Designing a minibinder for a MoaD/ThiS family protein

How can a small helical protein cover a surface that mixes oily side chains with charged ones? This site on a MoaD/ThiS family protein offers leucine, valine and isoleucine on its strands, with aspartate, lysine and arginine nearby. Burying hydrocarbon is generally favorable, while taking water away from a charge has a cost. All structures and outcomes here are computed predictions of the interface, and none comes from an experiment.

The target sequence is: MQWQVTIDDDVQKIDLPKGSTASDLVNRLKLHPDGLLVVTDEEKMRPIPLISKLPDMPIRIILVASGG

The 80-residue binder starts as: SARLRRRLREVARIALEYFEEDDPAAFEELIDRLLTEASDGVVNSILKLLVRAVTSVAENGGGFDPSAIVRELEEELRRQ

Here is the predicted structure of the unmutated complex.
Amino acid sequence: MQWQVTIDDDVQKIDLPKGSTASDLVNRLKLHPDGLLVVTDEEKMRPIPLISKLPDMPIRIILVASGG
Amino acid sequence: SARLRRRLREVARIALEYFEEDDPAAFEELIDRLLTEASDGVVNSILKLLVRAVTSVAENGGGFDPSAIVRELEEELRRQ
Repeated sequence: MQWQVTIDDDVQKIDLPKGSTASDLVNRLKLHPDGLLVVTDEEKMRPIPLISKLPDMPIRIILVASGG
Repeated sequence: SARLRRRLREVARIALEYFEEDDPAAFEELIDRLLTEASDGVVNSILKLLVRAVTSVAENGGGFDPSAIVRELEEELRRQ
């Protein structure tokens, strides 16, 4: 199953098994889960807890600068 | 930077959905001042605070405590 994932201005298509969680996506992208928020990529963005299954829709990840 | 400020704006909009007090306009005004006046370091510190608050509410189902966030925002603006 494929998700469209946006980080800032970078748009990617990421393949993960059906039923994958937000944590699985974060790990696939090699990001640190402590410094980000995974949300639905829509006008009224909704947070997706790391343990929750990814909805079948565009996803956005909002990063926090870690100091390098 | 513009990227950092967009991130803060996005998280602040999400946080407003969890706001339980009568005065969300005061929060929005403080965010607007932060976006306009603060250094990148201050913006990033508040972004971290908001991300942690939103994550906590989303995972635990509890209420958002805007008083602590507003106080922190005011303190950071005062230091500048």

On the binder's first helix, Arg6, Arg7, Glu10 and Glu17 form salt bridges with target Asp9, Asp8, Arg60 and Lys44, respectively. The third helix lies against target Leu37, Pro47, Pro49, Val64 and Ala65. Each trial mutates the best design so far, called the parent sequence, and is compared with it.

What happens when R7F and N44W put an aromatic ring on each of these helices? Predicted affinity falls sharply. In the parent sequence, Arg7 pairs with target Asp8 and rests on Ile62 and Leu63, while binder Asn44 hydrogen-bonds to the backbone of target Ala65. The mutant cannot be placed reliably on the target. Losing those polar links is a plausible cause, though either mutation could be responsible.

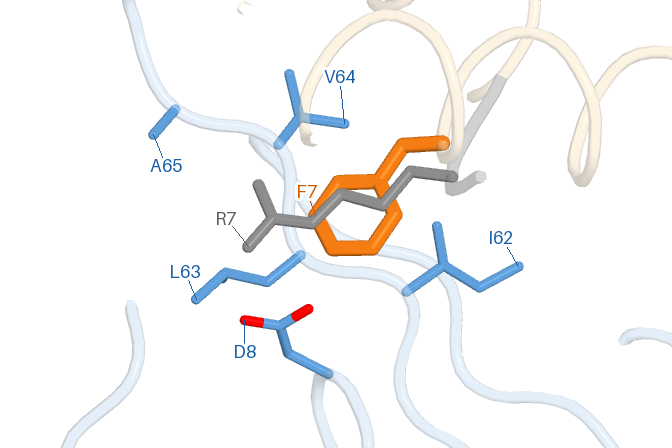
R7F is shown near target Asp8, Ile62 and Leu63, with the old side chain gray, the new one orange and target residues blue. The close-ups each come from a single predicted structure, whose polar contacts are dashed; the description keeps to bonds found in a majority of the models.

How does the first helix respond to R3Y and E10S? The pair is predicted to be very harmful. Binder Arg3 normally touches target Asp8, and binder Glu10 lies against target Met45 while pairing with Arg60. Serine is probably too short to do either job, but no dependable binding arrangement emerges to confirm this.

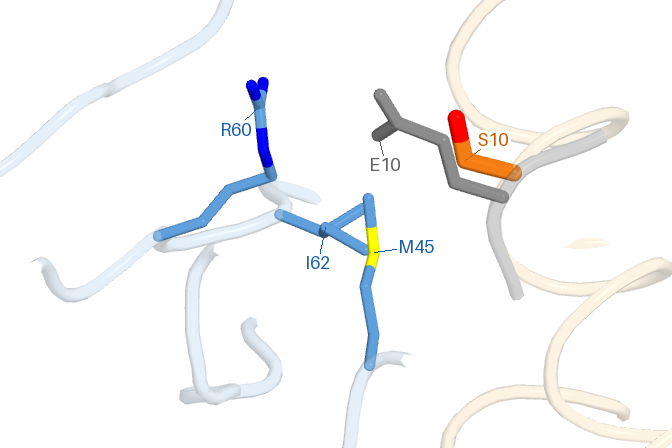
E10S is shown beside target Met45, Arg60 and Ile62.

What if R6G removes a side chain while V51F enlarges another? The combination is predicted to be harmless but no improvement, so it is not kept. Gly6 gives up the salt bridge to target Asp9. On the third helix, Phe51 keeps valine's contact with target Val64 and adds Gly35, Leu36 and Leu37, while binder Asn44 lets go of target Ala65. Gains and losses may cancel.

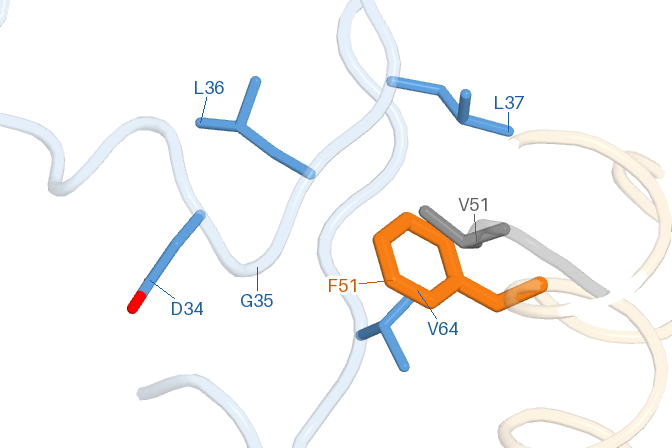
V51F is shown with target Gly35, Leu36, Leu37 and Val64.

What do E10P and E17L do together? They are computed to be strongly unfavorable. The salt bridges to target Arg60 and Lys44 both disappear, although binder Leu17 still touches that lysine. Binder Pro10 only grazes target Met45 and Ile62, and because proline lacks a backbone hydrogen-bond donor, it may also distort the first helix.

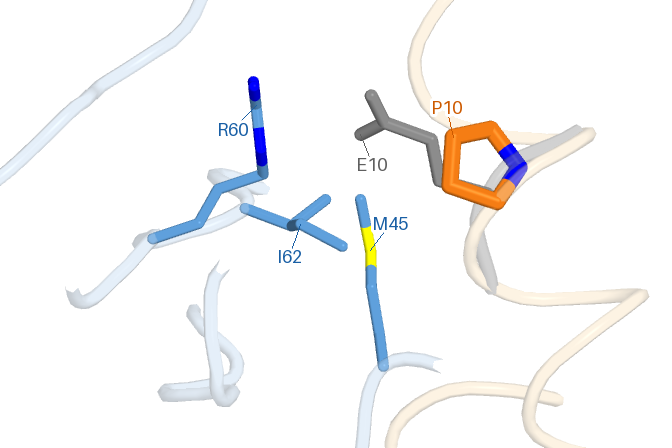
E10P is shown facing target Met45, Arg60 and Ile62.

How does the binder fare with E10N, Y18V, L47A and V54I? It is predicted to bind much worse. In the parent sequence, Glu10 pairs with target Arg60, Tyr18 and Val54 both touch target Pro47, and Leu47 covers target Val64. Three of the mutations shorten a side chain and could leave gaps, but the modelled complex is too uncertain to locate the damage.

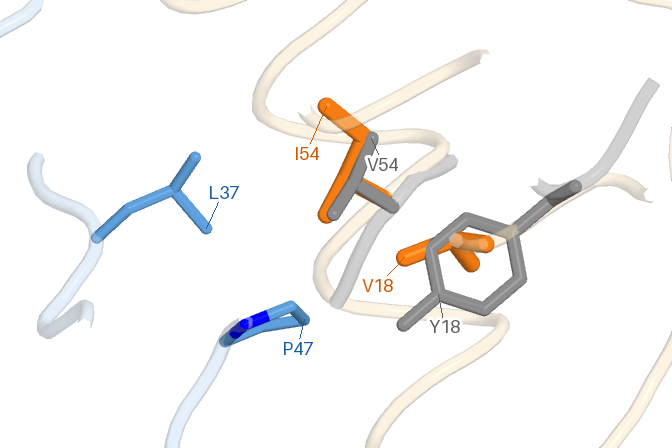
V54I and Y18V are shown around target Leu37 and Pro47.

What about the conservative pair E17D and Y18F? Predicted affinity falls. Phe18 sits on target Pro47 just as tyrosine does, whereas Asp17 touches target Lys44 without forming glutamate's salt bridge. Aspartate has the same charge but one less methylene, which suggests that reach matters here.

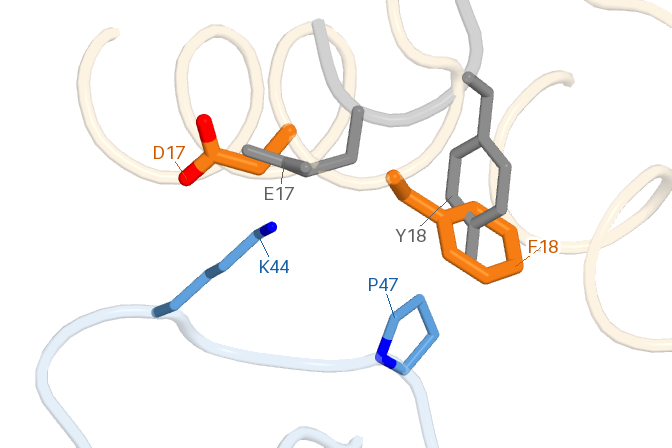
E17D and Y18F are shown next to target Lys44 and Pro47.

What follows when E10L and N44I replace two polar residues with hydrocarbon? Predicted affinity rises, and this design becomes the parent sequence. Leu10 gives up the salt bridge to target Arg60 but keeps Met45 and adds Ile62. Binder Ile44 loses the hydrogen bond to target Ala65 and hardly meets the surface. Better nonpolar burial at position 10 is the likelier explanation, although neither mutation is tested alone.

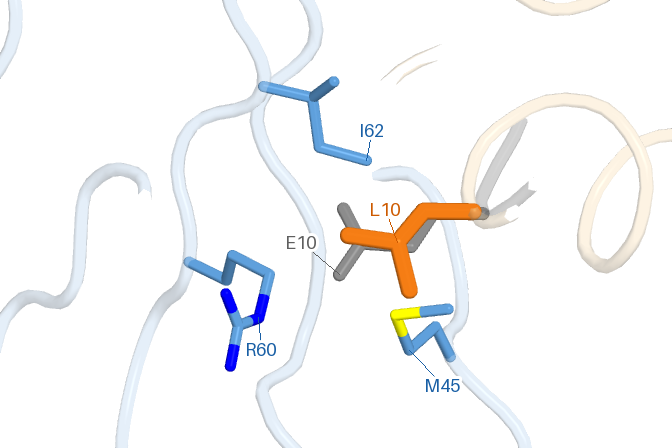
E10L is shown among target Met45, Arg60 and Ile62.

How does this parent sequence take R7H and I14K, both on the first helix? They are predicted to diminish binding greatly. Histidine is shorter than arginine and mostly neutral, so it is probably a poorer partner for target Asp8. Lys14 brings a charge to where isoleucine covers the nonpolar target residues Met45 and Pro47. Both explanations are inferences, since the mutant finds no trustworthy placement.

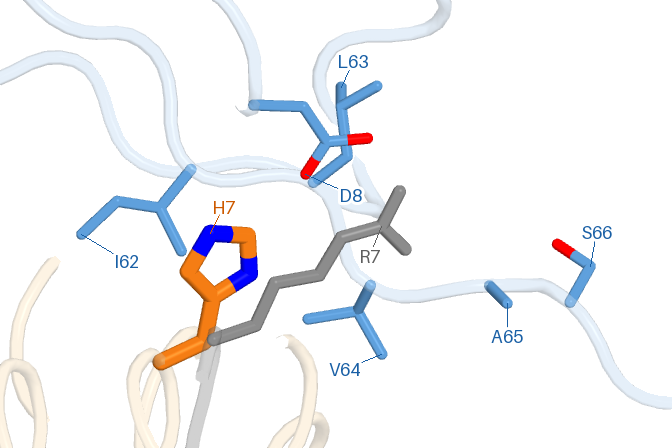
R7H is shown near target Asp8, Ile62 and Leu63.

What is the effect of R7Y with L10Q? The mutant is predicted to bind far worse. Tyr7 offers target Asp8 a hydrogen bond in place of a salt bridge and loses target Leu63. Gln10 keeps target Met45 but not Ile62, consistent with a polar amide suiting that spot less well than leucine. The bridge from binder Arg6 to target Asp9 also goes.

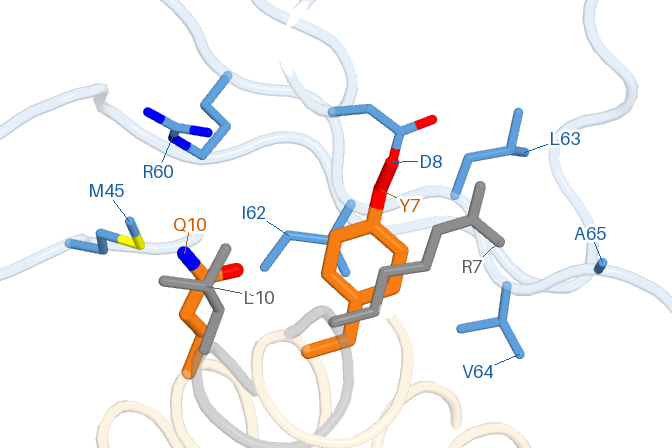
R7Y and L10Q are shown with target Asp8, Met45, Ile62 and Leu63.

What comes of R13E and I14V on the first helix, with K48R and A58V on the third? The set is predicted to be helpful, and all four join the parent sequence. Val58 extends alanine's contact with target Pro47 to Pro49. Binder Val14 still covers target Met45 and Pro47, and Arg48 still meets target Val64, while Glu13 loses a hydrogen bond to the backbone of target Glu43.

Elsewhere, binder Leu10, Val11 and Val51 gain contact with target Arg60, Leu37 and Leu36, respectively, and binder Tyr18 leaves target Pro47. The helices may be settling more snugly on the strands, but no single mutation can take the credit.

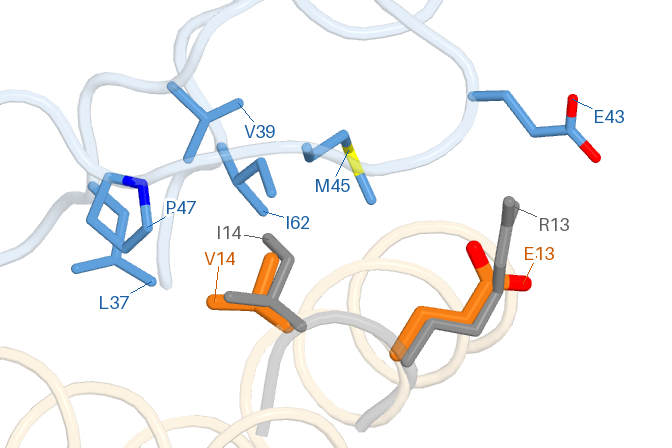
I14V and R13E are shown beside target Glu43, Met45 and Pro47.

Do two tyrosines on the third helix, I44Y and R48Y, change the picture? Predicted affinity stays about level, and the parent sequence is retained. Tyr44 reaches target Val64, where isoleucine only skims Ala65, and Tyr48 takes over arginine's contact with the same valine. Extra aromatic surface here seems to add little.

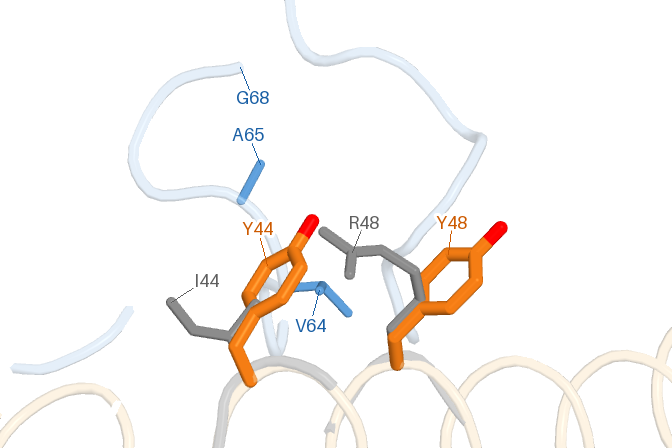
I44Y and R48Y are shown around target Val64 and Ala65.

Where do R3K, R7T, L47T and V51F lead? Together they are computed to be unfavorable. Lys3 forms a salt bridge with target Asp8, and Phe51 extends to target Asp34 and Gly35. However, Thr7 loses its own bridge and only brushes target Ile62 and Leu63, Thr47 scarcely reaches target Val64, and binder Val11 loses target Leu37 and Ile62. The new contacts apparently cannot make up for looser packing on the strands.

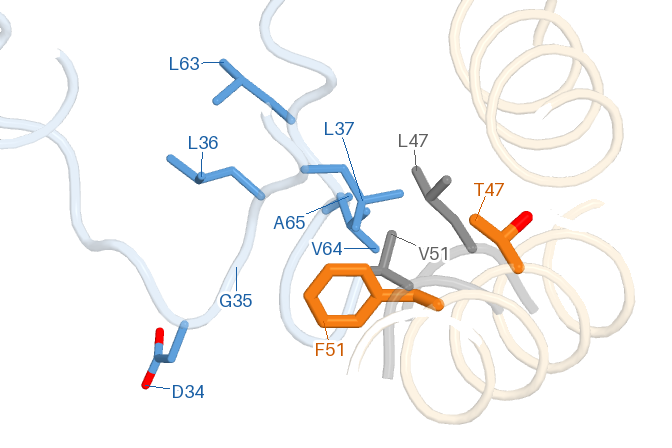
V51F and L47T are shown with target Leu36, Leu37 and Val64.

What do two amides, T55Q and E59N, bring to the third helix? They are predicted to be harmless, with no real gain, and are not carried forward. Thr55 lies just at the edge of target Leu36 and Leu37, whereas Gln55 hydrogen-bonds to the backbone of target Pro33, Asp34 and Leu36. Asn59 keeps glutamate's hydrogen bond to the backbone of target Leu50 but loses Pro49. The new bonds may do little more than replace bonds to water.

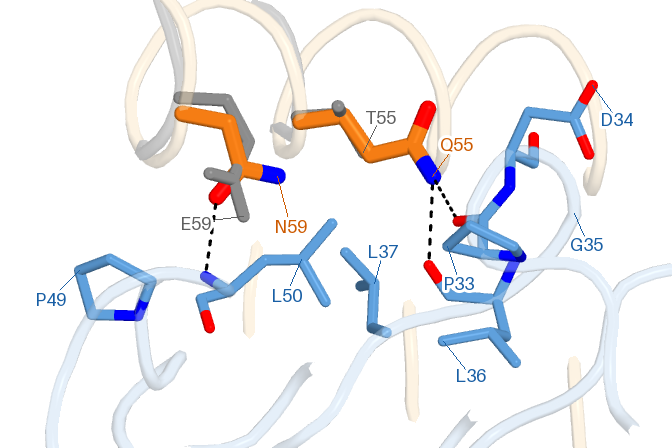
T55Q and E59N are shown near target Pro33, Asp34, Leu36 and Leu50.

And if T55Q comes with E17D instead? This pair is predicted to diminish binding. Gln55 again bonds to the target backbone, at Pro33 and Leu36, while Asp17 again fails to form the salt bridge with target Lys44. Since T55Q is tolerated in the previous trial, suspicion falls on the shortened acid.

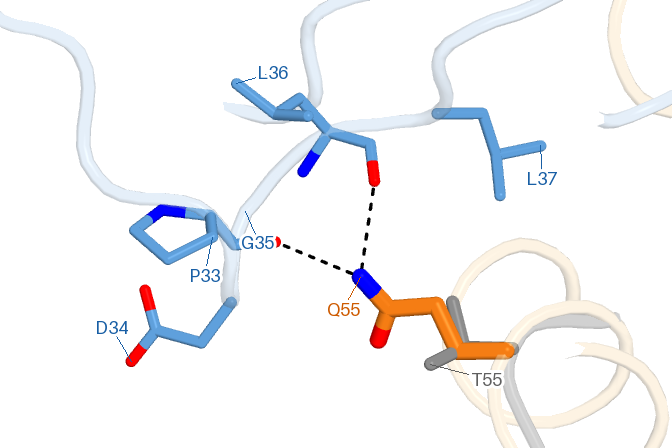
T55Q is shown alongside target Pro33 through Leu37.

How do R3Y, R48I, V51I and E59S play out? Predicted affinity drops steeply. Tyr3 stays on target Asp8 and adds a hydrogen bond to Asp9, and binder Ile48 keeps target Val64. Binder Ile51, however, loses that valine, and Ser59 has no lasting hold where glutamate engages target Pro49 and Leu50. Binder Leu10 and Val11 also lose target Arg60 and Leu37, respectively, so the harm may be spread over both helices.

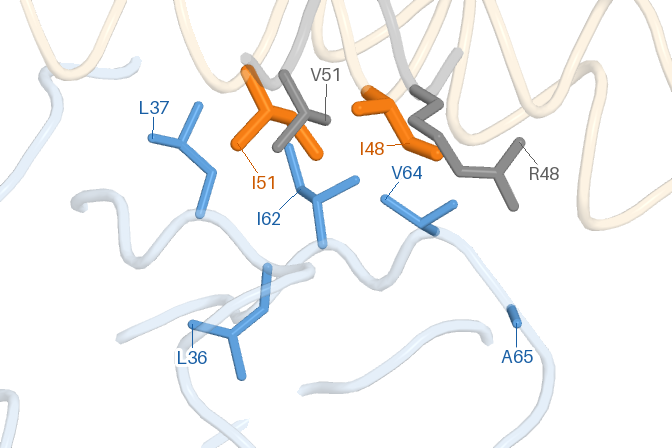
V51I and R48I are shown with target Leu36, Leu37 and Val64.

What if R3Q and E59L each remove a charge? The design is predicted to bind worse. Gln3 still touches target Asp8 and now hydrogen-bonds to it. Leu59 only grazes target Pro49, and its side chain cannot bond to the backbone of target Leu50, which looks like the more probable cost.

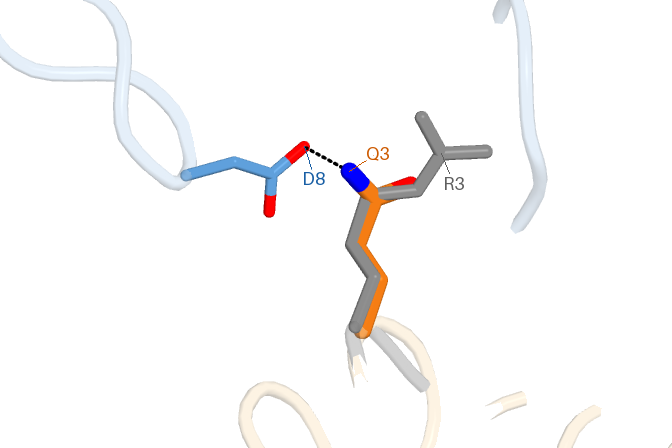
R3Q is shown next to target Asp8.

What results from R6Q, R7Y, V11M and E59P? The set is computed to be highly unfavorable. It removes the arginines that pair with target Asp9 and Asp8, lengthens a side chain that fits against target Leu37 and Ile62, and puts proline at the helical position that bonds to target Leu50. Any of these could matter, and the prediction offers no settled complex to tell them apart.

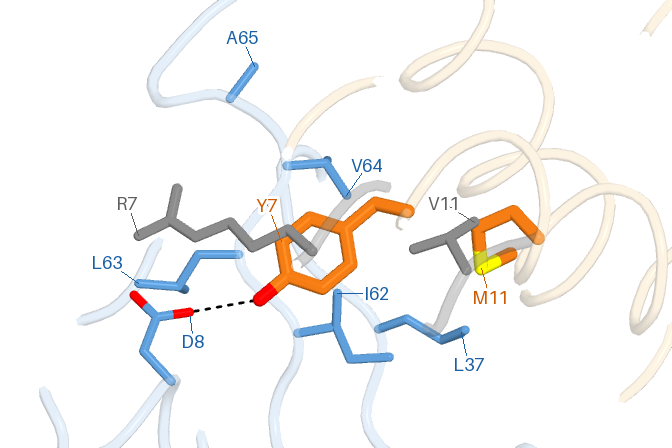
R7Y and V11M are shown near target Asp8, Leu37 and Ile62.

How do V11A, I44E, T55S and E59F compare with the parent sequence? Predicted affinity falls a long way. Ala11 loses target Leu37 and nearly loses Ile62, which binder Arg7 also leaves. Phe59 touches target Leu50 without the hydrogen bond. Binder Glu44 now rests on target Ala65, and Ser55 is as marginal as threonine, so positions 11 and 59 are the stronger suspects.

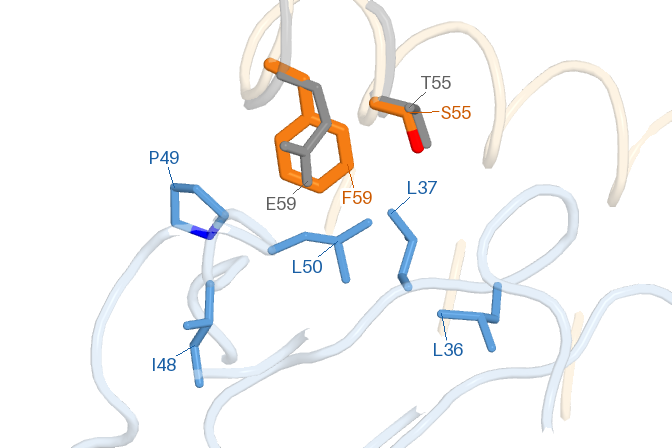
E59F and T55S are shown with target Leu36, Leu37, Pro49 and Leu50.

What happens with E17D, I44E, L47A and E59D? They are predicted to be very harmful. Glu44 gains a hydrogen bond to target Ser66, and Ala47 still touches target Val64. But Asp17 lacks the bridge to target Lys44, and Asp59 misses the backbone of target Leu50. Binder Arg7 and Leu10 also slip off target Ile62 and Arg60, respectively. Keeping the charge at positions 17 and 59 seems insufficient without suitable geometry.

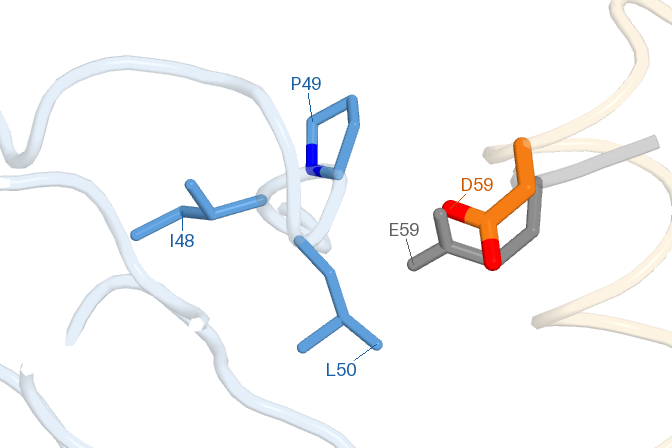
E59D is shown beside target Ile48, Pro49 and Leu50.

The best design overall comes from the tenth trial. It carries E10L, R13E, I14V, N44I, K48R and A58V, has a confidently modelled interface, and is predicted to bind far better than the starting design.

Its sequence is: SARLRRRLRLVAEVALEYFEEDDPAAFEELIDRLLTEASDGVVISILRLLVRAVTSVVENGGGFDPSAIVRELEEELRRQ

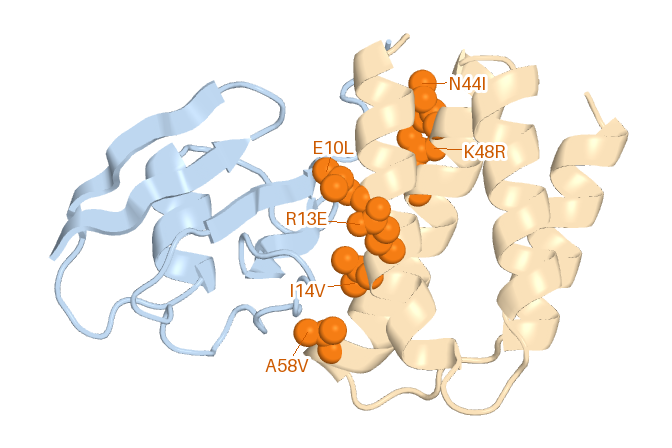
The whole final complex is shown with the target pale blue, the binder pale orange and the side chains that differ from the start as orange spheres.

What, then, does this target want from a binder? The predictions favor a nonpolar center of moderately sized side chains. On the first helix, Leu10, Val11 and Val14 cover target Leu37, Met45, Pro47 and Ile62. On the third, Leu47, Val51, Val54 and Val58 run from target Val64 across Leu36 and Leu37 to Pro47 and Pro49. Around that center, they favor polar groups that reach their partners: arginine at binder position 7 for target Asp8, glutamate at 17 for target Lys44, and glutamate or perhaps asparagine at 59 for the backbone of target Leu50.

Because the mutations always come in groups, lessons about single positions remain inferences. Still, the predictions disfavor designs that replace binder Arg7, shorten Glu17, put proline or a neutral polar residue at 10, resize Val11, place a charge at 14 or give up the hydrogen bond at 59. Aromatic rings at binder positions 44, 48 and 51, and extra hydrogen bonds from 55, can be tolerated but bring no predicted gain in the combinations tried.